The target is an archaeal UPF0033 domain-containing protein, and the sequence here may be just one domain of it. Its binding site is a helical surface with adjoining loops, where hydrophobic side chains lie beside charged ones.

Target sequence: MTFEDTPTETLDAKGLNCPMPVVEAKRAVDDLDDGDVLEVVATDPGSVNDVAGWADNTPGVELEAQDEDETGGDTSSSDEPTRTIYTHYVRKTE

Starting antibody Fv: VH: QVQLQQWGAGLLKPSETLSLTCAVYGGSLSDASWSWIRQPPGKGLEWIGEIQLGYPPYYNPSLKSRVTMSVDTSKNQFSLKVSSVTAADTAVYFCARWSFGVFGIDVWGKGTTVTVSS VL: QSVLTQPPSASGTPGQRVSISCSGSSSDTENPVVWWYQQLPGTAPKLLIFLDDMRPSGVPDRFSGSKSGTSASLAISGLRSEDEADYYCAALLPRPQTWVFGTGTKVTVL

The predicted pose of the binder on its target:
Amino acid sequence: MTFEDTPTETLDAKGLNCPMPVVEAKRAVDDLDDGDVLEVVATDPGSVNDVAGWADNTPGVELEAQDEDETGGDTSSSDEPTRTIYTHYVRKTE
Amino acid sequence: QVQLQQWGAGLLKPSETLSLTCAVYGGSLSDASWSWIRQPPGKGLEWIGEIQLGYPPYYNPSLKSRVTMSVDTSKNQFSLKVSSVTAADTAVYFCARWSFGVFGIDVWGKGTTVTVSS
Amino acid sequence: QSVLTQPPSASGTPGQRVSISCSGSSSDTENPVVWWYQQLPGTAPKLLIFLDDMRPSGVPDRFSGSKSGTSASLAISGLRSEDEADYYCAALLPRPQTWVFGTGTKVTVL
């Protein structure tokens, strides 16, 4: 899924282990206005299921998109290890 | 289902080292983060620290200088040591599981009563 | 130092509704996302509520969590004698990830 709108806020959850990306996302969404979109940037792959499950079970929160991207690439074998960035777009609907 | 069985010496003298062990049944140490929590008599819960296999442990800053947690993967166990104990370390000590999901600390041992003599 | 403050006690008669608040006094506990635990006498704590208001399987629906501004609450409706216990909120702080437990509330059923 891809997200085409500009998010209202970005939450940096890189380096946080589950469930912390969801915890911080919930805290941030509570401070948003209806219709606002939070972009959650995480590195823990468990955030994919945690954010989706949270949104599914929470009235007034909708998961708009989840993206994956890799940093470093294949040419970084002697450098920084490759890691996946998980980006979650969550809309406050109430 | 994951179950936790814990043991260790229950009576200590001041300046000794508290040593507790928790065995994990029905799961692997690699499946979760593992915590120790204590409760002094008549008082509330105090988180001591946690350990995830393959990572350095995290400790409560107020206890950090005296606490060591470790794992023994061959026995599927994790352990707590608290050095230089005083009467203030008298408590029931619980081991616990922090699953990687949203449930937080969700499985607890039955507790070990530790008394530090005055 | 991070502290989650709860009332020391709460009471009700069978069938009544009892509510317990949980609030933080520092910037890292201001507006917390909380878990709620029940500790029956002589036992280990048991999870009742996660992420402010979600109930794990097996927990009766008379236990509910809510959040209002900077304060979280646990409510027990249809109070029963077996609900007499200590109740704790907890929050997970980031960087480093550490648990903070609330000061605890003793619920008495009259």
């Amino acid at each position: 899924m891809t997200f085409e709108d500009t998010p209202t806020e970005t939450l940096d959850a890189k380096g946080l282990n589950c469930p912390m990306p969801v915890v911080e996302a919930k805290r941030a969404v509570d401070d948003l206005d209806d219709g606002d979109v939070l972009e959650v940037v995480a590195t823990d792959p468990g955030s994919v299921n945690d954010v989706a499950g949270w949104a599914d079970n929470t009235p007034g929160v909708e998961l708009e998109a989840q993206d994956e991207d890799e940093t470093g690439g294949d040419t970084s074998s002697s450098d920084e290890p490759t890691r996946t960035i998980y980006t979650h777009y969550v809309r406050k609907t109430e | 289902q994951v179950q936790l069985q814990q043991w260790g010496a229950g009576l200590l003298k001041p300046s000794e080292t508290l040593s507790l062990t928790c065995a994990v049944y029905g799961g692997s140490l690699s499946d979760a983060s593992w915590s120790w929590i204590r409760q002094p008599p008549g008082k509330g819960l105090e988180w001591i620290g946690e350990i995830q296999l393959g990572y350095p442990p995290y400790y409560n800053p107020s206890l950090k200088s005296r606490v060591t947690m470790s794992v023994d993967t061959s026995k599927n166990q994790f352990s707590l040591k608290v050095s230089s104990v005083t009467a203030a370390d008298t408590a029931v000590y619980f081991c616990a599981r922090w699953s990687f999901g949203v449930f937080g600390i969700d499985v607890w041992g039955k507790g070990t009563t530790v008394t530090v003599s005055s | 130092q991070s502290v989650l403050t709860q009332p020391p006690s709460a009471s009700g008669t069978p069938g009544q509704r009892v509510s317990i608040s949980c609030s933080g006094s520092s910037s890292d506990t201001e507006n917390p996302v909380v878990w709620w635990y029940q500790q029956l006498p002589g036992t280990a704590p048991k999870l009742l509520i996660f992420l402010d208001d979600m109930r794990p399987s097996g927990v009766p629906d008379r236990f509910s969590g809510s959040k209002s501004g900077t304060s979280a609450s646990l409510a027990i409706s249809g109070l029963r004698s077996e609900d007499e216990a200590d109740y704790y909120c907890a929050a997970l702080l980031p960087r480093p990830q550490t648990w903070v437990f609330g000061t605890g509330t003793k619920v008495t059923v009259l």

Binder residues are marked HC or LC for heavy or light chain, and unmarked residues belong to the target. Numbering runs sequentially along each chain, not by an antibody scheme. All structures and binding effects here are computed predictions, not experimental findings.

HC G101->I / LC V33->K / LC L51->D is predicted to be highly unfavorable for binding. In the starting sequence, LC V33 in CDR-L1 rests against V23, K26 and R27, LC L51 in CDR-L2 grazes V22, V23, K26 and W54, and HC G101 brushes P19 and D50. The design cannot be placed reliably, so its contacts are unknown, but two new charges probably suit this partly hydrophobic surface poorly.

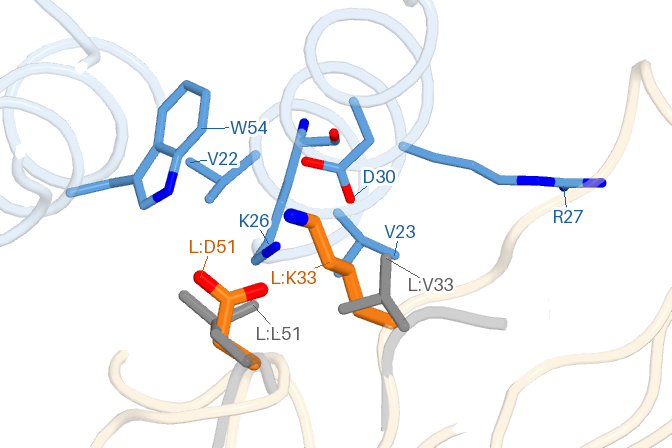
LC L51->D / LC V33->K overlaid on the parent pose near V22, V23, K26 and R27, with old side chains gray, new ones orange and target residues blue. Throughout, dashed lines are the polar contacts of just the one model drawn; some don't hold up in repeat predictions, and the text doesn't count them.

Given HC V102->P / LC S27->R / LC V33->E / LC R95->K, we would expect greatly diminished binding. In the parent sequence, HC V102 meets V22, while LC R95 lies on L16 and hydrogen-bonds to the K14 backbone. Again no dependable pose emerges. Charge at LC 33 is a shared suspect, though proline could also distort CDR-H3.

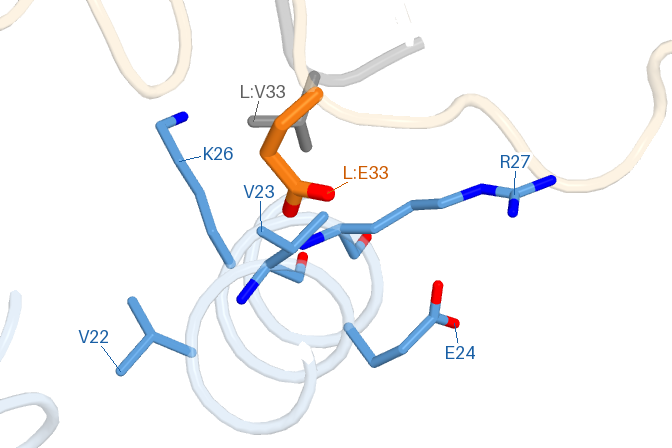
LC V33->E overlaid on the parent pose beside V23, E24, K26 and R27.

The design bearing LC L51->Y / LC L92->W / LC R95->G is predicted to underperform the parent sequence. The tyrosine engages V22, K26 and W54, the tryptophan keeps M20 but trades P19 for V23, and glycine gives up K14 and L16. The pose shifts, adding some HC contacts but drawing LC P94 and LC Q97 off M20. The larger rings may fit only by displacing CDR-L3.

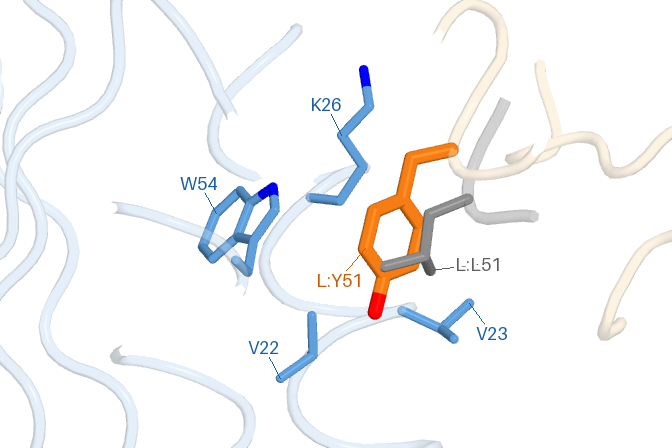
LC L51->Y with V22, V23, K26 and W54.

With LC V33->S / LC D52->Y / LC P94->L / LC R95->E, predicted binding stays about level with the parent sequence, which is retained. Serine only skims V23 and R27, glutamate releases K14 and L16, and leucine keeps M20. Tyrosine exchanges the K26 salt bridge for a hydrogen bond to D30, removing an acid-acid approach. In the shifted pose, HC F103 settles onto P19, V22 and D50, perhaps offsetting the losses.

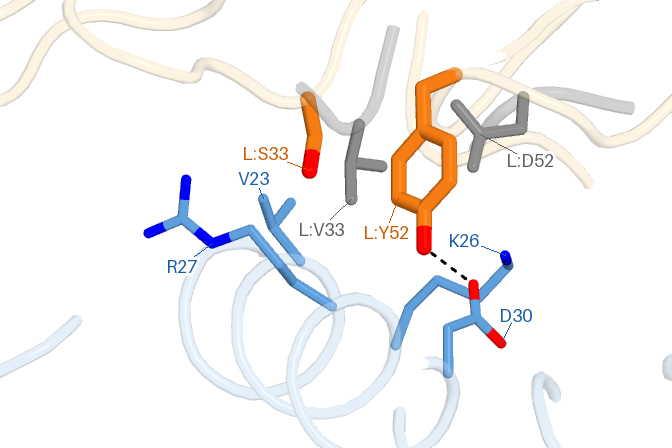
LC D52->Y / LC V33->S with V23, K26, R27 and D30.

Following HC P57->T / HC W98->M / HC F100->K, the target is expected to be bound better than by the parent sequence. Methionine preserves the tryptophan's packing against P19, lysine drops the phenylalanine's faint contacts with C18, P19 and D50, and HC 57 stays off the target. HC Y55 now reaches N17, so less aromatic bulk in CDR-H3 may help the neighboring loop settle. All three replacements carry forward.

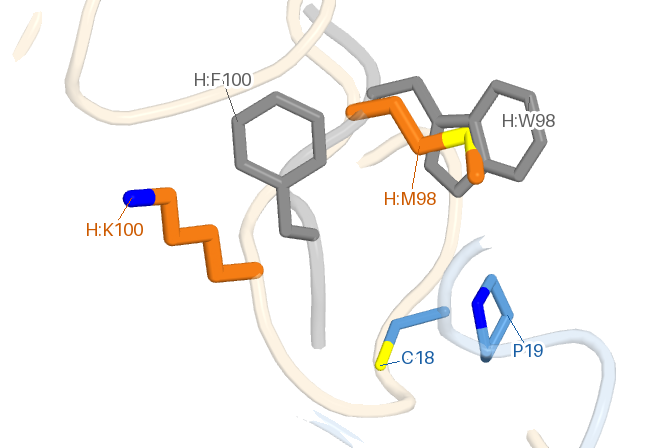
HC W98->M / HC F100->K with C18 and P19.

HC Y55->S / LC L51->Y / LC P94->Y leaves a weaker predicted binder. Serine loses N17, and LC Y94 merely covers the same L16, M20 and E24 as proline. LC Y51 adds W54 to its V22 contact, but HC V102 comes away from P19, V22 and D50. For a second time, tyrosine here accompanies lost packing elsewhere, which suggests crowding.

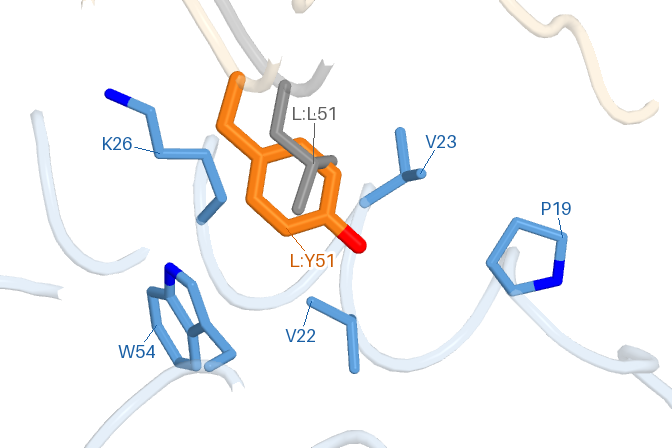
LC L51->Y with P19, V22, V23, K26 and W54.

LC L51->I / LC M54->P / LC L93->V / LC R95->W is computed to be favorable for binding. Isoleucine packs against K26 and W54 instead of V22, proline keeps N57, and valine still only grazes M20. Tryptophan gives up arginine's hydrogen bonds to the D12 and K14 backbone and lies across G15 and L16, where glycine plausibly leaves room for a flat ring. LC D53 also gains a salt bridge to K26, LC F50 meets N57, and HC V102 trades P19 for W54. This becomes the parent sequence, with credit shared among the four replacements.

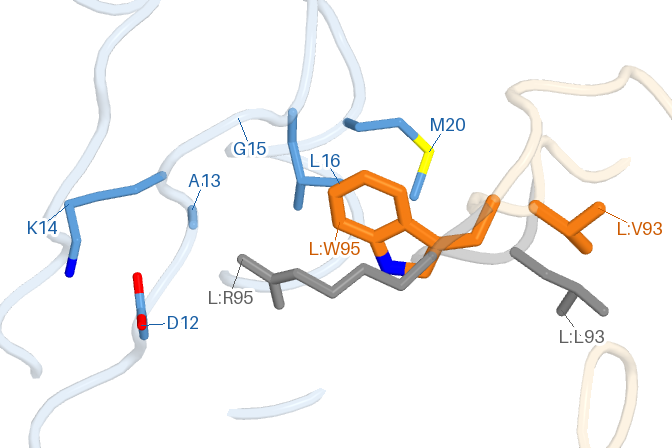
LC R95->W / LC L93->V with D12, K14, G15, L16 and M20.

Given HC M98->G / LC P54->M / LC W95->R, binding is expected to diminish. Glycine removes only light contacts with C18 and P19, and methionine keeps N57, but arginine just brushes D12 and L16 where tryptophan covered G15 and L16. HC V102 and LC I51 both leave W54, and LC F50 leaves N57, so the cost probably spans several patches.

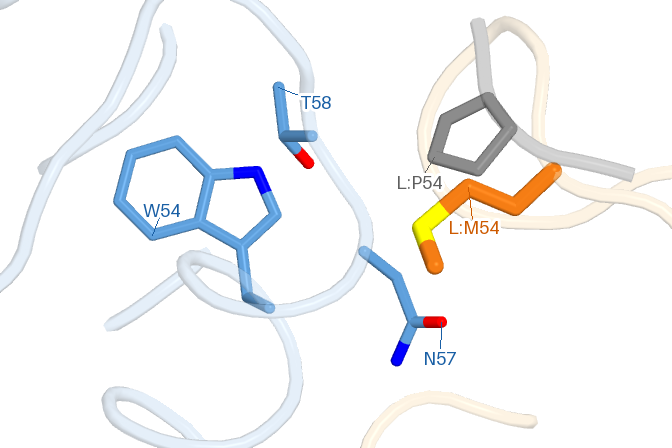
LC P54->M with target residues W54, N57 and T58.

The design bearing LC N31->S / LC P32->V / LC F50->I falls far short of the parent sequence in the predictions. Serine still rests on R27 but lacks the backbone hydrogen bond seen with asparagine, and valine loses proline's slight touch there. At framework position LC 50, isoleucine no longer reaches N57. Packing on D50 and W54 also disappears, suggesting that these residues help seat the wider interface.

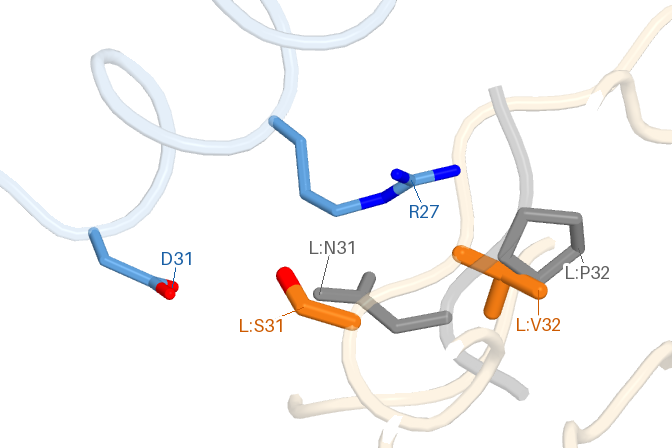
LC N31->S / LC P32->V with R27 and D31.

With HC Y58->T / HC M98->I / LC V33->I, modelled binding is essentially unchanged, and the parent sequence stays. LC I33 covers V23, K26 and R27 just as valine does, as befits a similar branched side chain. Threonine loses the hydrogen bond to N17, and HC I98 loses the faint C18 and P19 contacts. Both losses seem affordable in this combination.

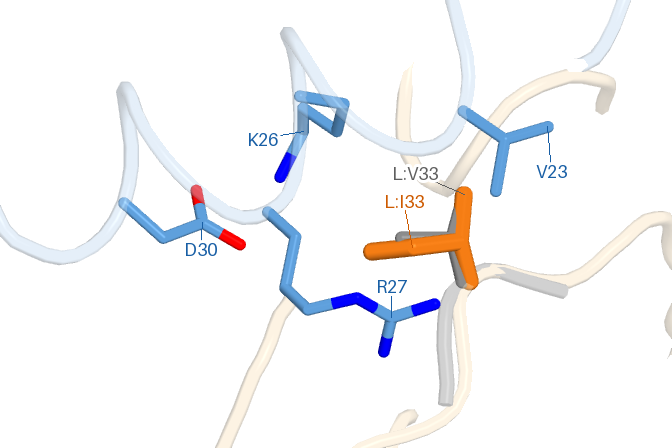
LC V33->I with V23, K26, R27 and D30.

Following LC V33->I / LC D52->Y / LC P54->L, the target is predicted to be bound far worse than by the parent sequence. Isoleucine again keeps its contacts, while leucine only skims N57 and T58. Tyrosine stays against K26 but forfeits the salt bridge, this time without a hydrogen bond to D30 in return. HC V102 leaves D50 and LC I51 leaves W54. The two CDR-L2 replacements are the likelier cause.

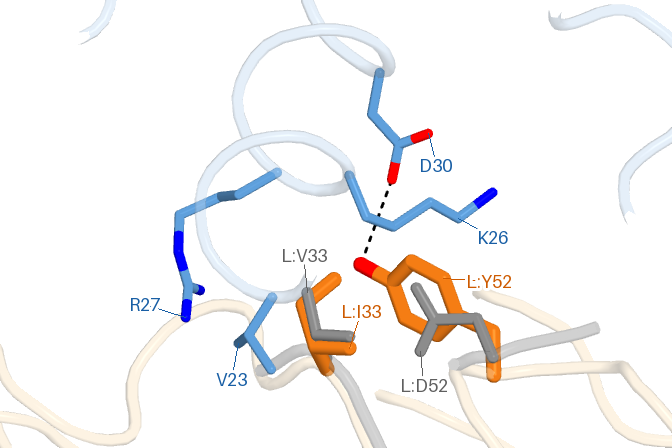
LC V33->I / LC D52->Y with V23, K26, R27 and D30.

HC G101->Y / LC P32->S / LC P54->F / LC W95->Q leaves a binder predicted to be about equally good, and is not carried forward. Phenylalanine meets T58 instead of N57, and the other three new side chains find no lasting partner. HC V102 disengages, but HC M98 and HC F103 pack against P19 and HC K100 pairs with D50. This CDR-H3 rearrangement may compensate for losing the tryptophan on G15 and L16.

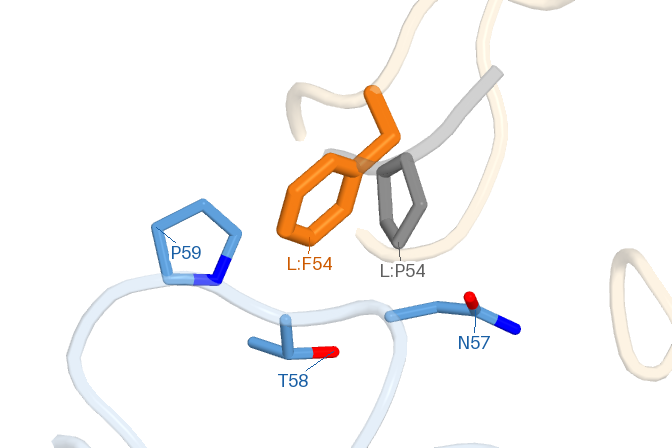
LC P54->F with N57, T58 and P59.

HC P56->S / LC V33->Q / LC F50->N is strongly unfavorable for modelled binding. Serine comes just within reach of N17. Glutamine gains a hydrogen bond to D30 but abandons V23, and asparagine loses N57. Despite some new contacts elsewhere, HC V102 leaves V22 and D50, and LC I51 leaves W54. Polar amides appear to be poor substitutes for the hydrophobic pair.

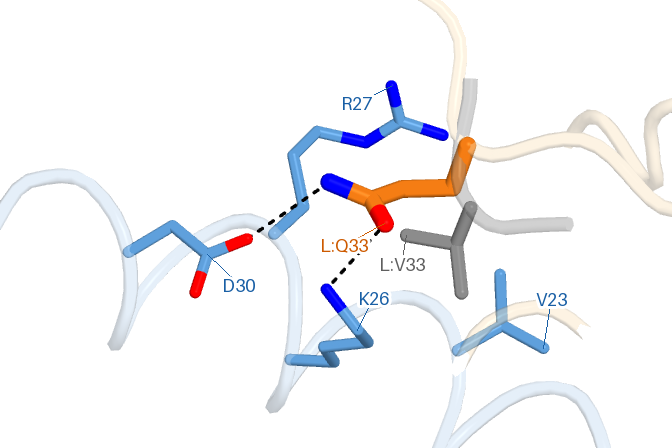
LC V33->Q with V23, K26, R27 and D30.

Given LC F50->I / LC D52->E / LC D53->K, we would expect diminished binding. Glutamate preserves both the K26 salt bridge and the awkward proximity to D30, while lysine removes the second bridge to K26. Isoleucine again loses N57, and packing on D50 and W54 goes too. Either the missing ring or the reversed charge could account for the decline.

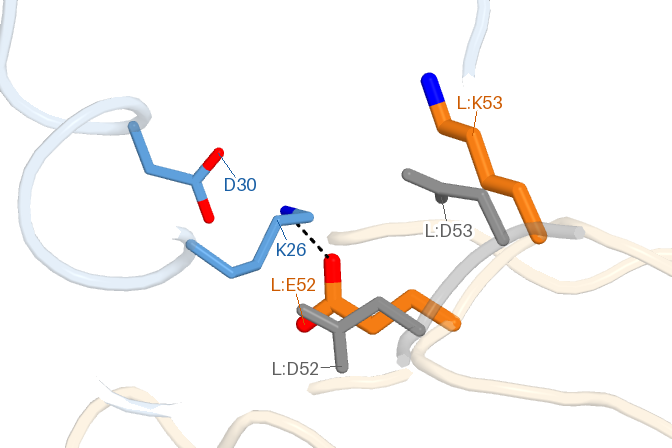
LC D52->E / LC D53->K with K26 and D30.

The design bearing HC M98->G / HC G101->E / LC V93->L is predicted to outperform the parent sequence. The replaced residues' own contacts do not explain this: both HC positions lose their light touches around P19, and LC 93 still grazes M20. However, HC F103 takes over from HC V102, packing against P19, V22 and D50. Removing one glycine and introducing another may reshape CDR-H3 to present the larger hydrophobic group. All three replacements are kept.

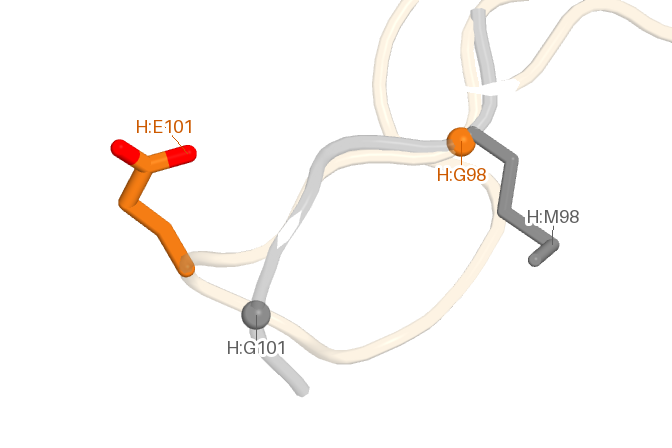
HC G101->E / HC M98->G, with the previous binder overlaid on the new pose and no target residue near enough to draw.

HC Y55->S / HC F103->M / LC D52->S / LC L93->I leaves a binder computed to be weaker. HC S55 loses the tyrosine's packing on N17 and D44 and its hydrogen bond to D44. Methionine holds P19, V22 and D50 but misses W54, which phenylalanine reaches. LC S52 gives up the K26 salt bridge, and LC 93 remains marginal. LC D53 picks up K26 and LC I51 picks up W54, apparently without making up the difference.

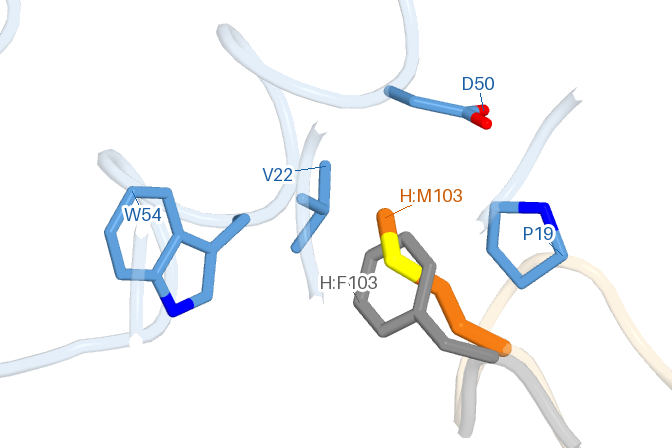
HC F103->M with P19, V22, D50 and W54.

The best design overall is therefore the one produced by HC M98->G / HC G101->E / LC V93->L. It has a confidently modelled interface and is predicted to bind far better than the start, from which it differs by HC P57->T / HC W98->G / HC F100->K / HC G101->E / LC L51->I / LC M54->P / LC R95->W.

Its sequence: VH: QVQLQQWGAGLLKPSETLSLTCAVYGGSLSDASWSWIRQPPGKGLEWIGEIQLGYPTYYNPSLKSRVTMSVDTSKNQFSLKVSSVTAADTAVYFCARGSKEVFGIDVWGKGTTVTVSS VL: QSVLTQPPSASGTPGQRVSISCSGSSSDTENPVVWWYQQLPGTAPKLLIFIDDPRPSGVPDRFSGSKSGTSASLAISGLRSEDEADYYCAALLPWPQTWVFGTGTKVTVL

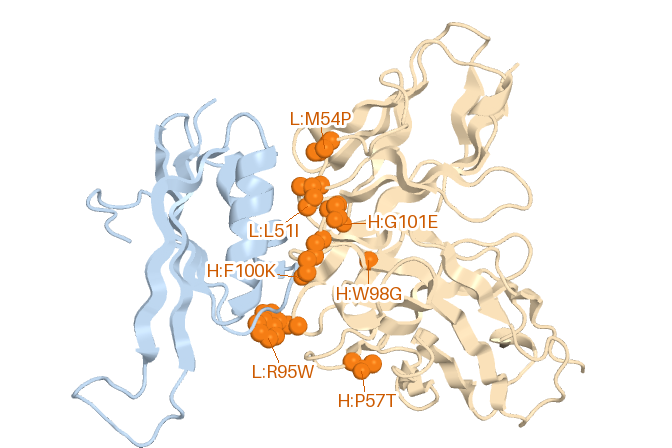
The whole final complex, with the target pale blue, the binder pale orange and side chains that differ from the start as orange spheres.

Against this target, the predictions favor hydrophobic cover over P19, M20, V22 and V23. That means an aromatic ring at HC 103 that also reaches W54, nonpolar side chains at LC 92 and LC 94 against M20, and a small branched residue at LC 33. Beside K26, they favor an aliphatic LC 51 and an acidic LC 52. Around the rim, the preferred arrangement has tryptophan at LC 95 over G15 and L16, tyrosine at HC 55 against N17 and D44, and backbone hydrogen bonds linking LC N31 with R27 and LC Q97 with C18. LC F50 is worth keeping even without a steady contact in the final interface, since every design that replaces it fares worse.

The predictions disfavor charge or glutamine at LC 33, aspartate or tyrosine at LC 51, and giving up salt bridges to K26 without compensation. Because the replacements always come in groups, each of these preferences is an inference from combinations.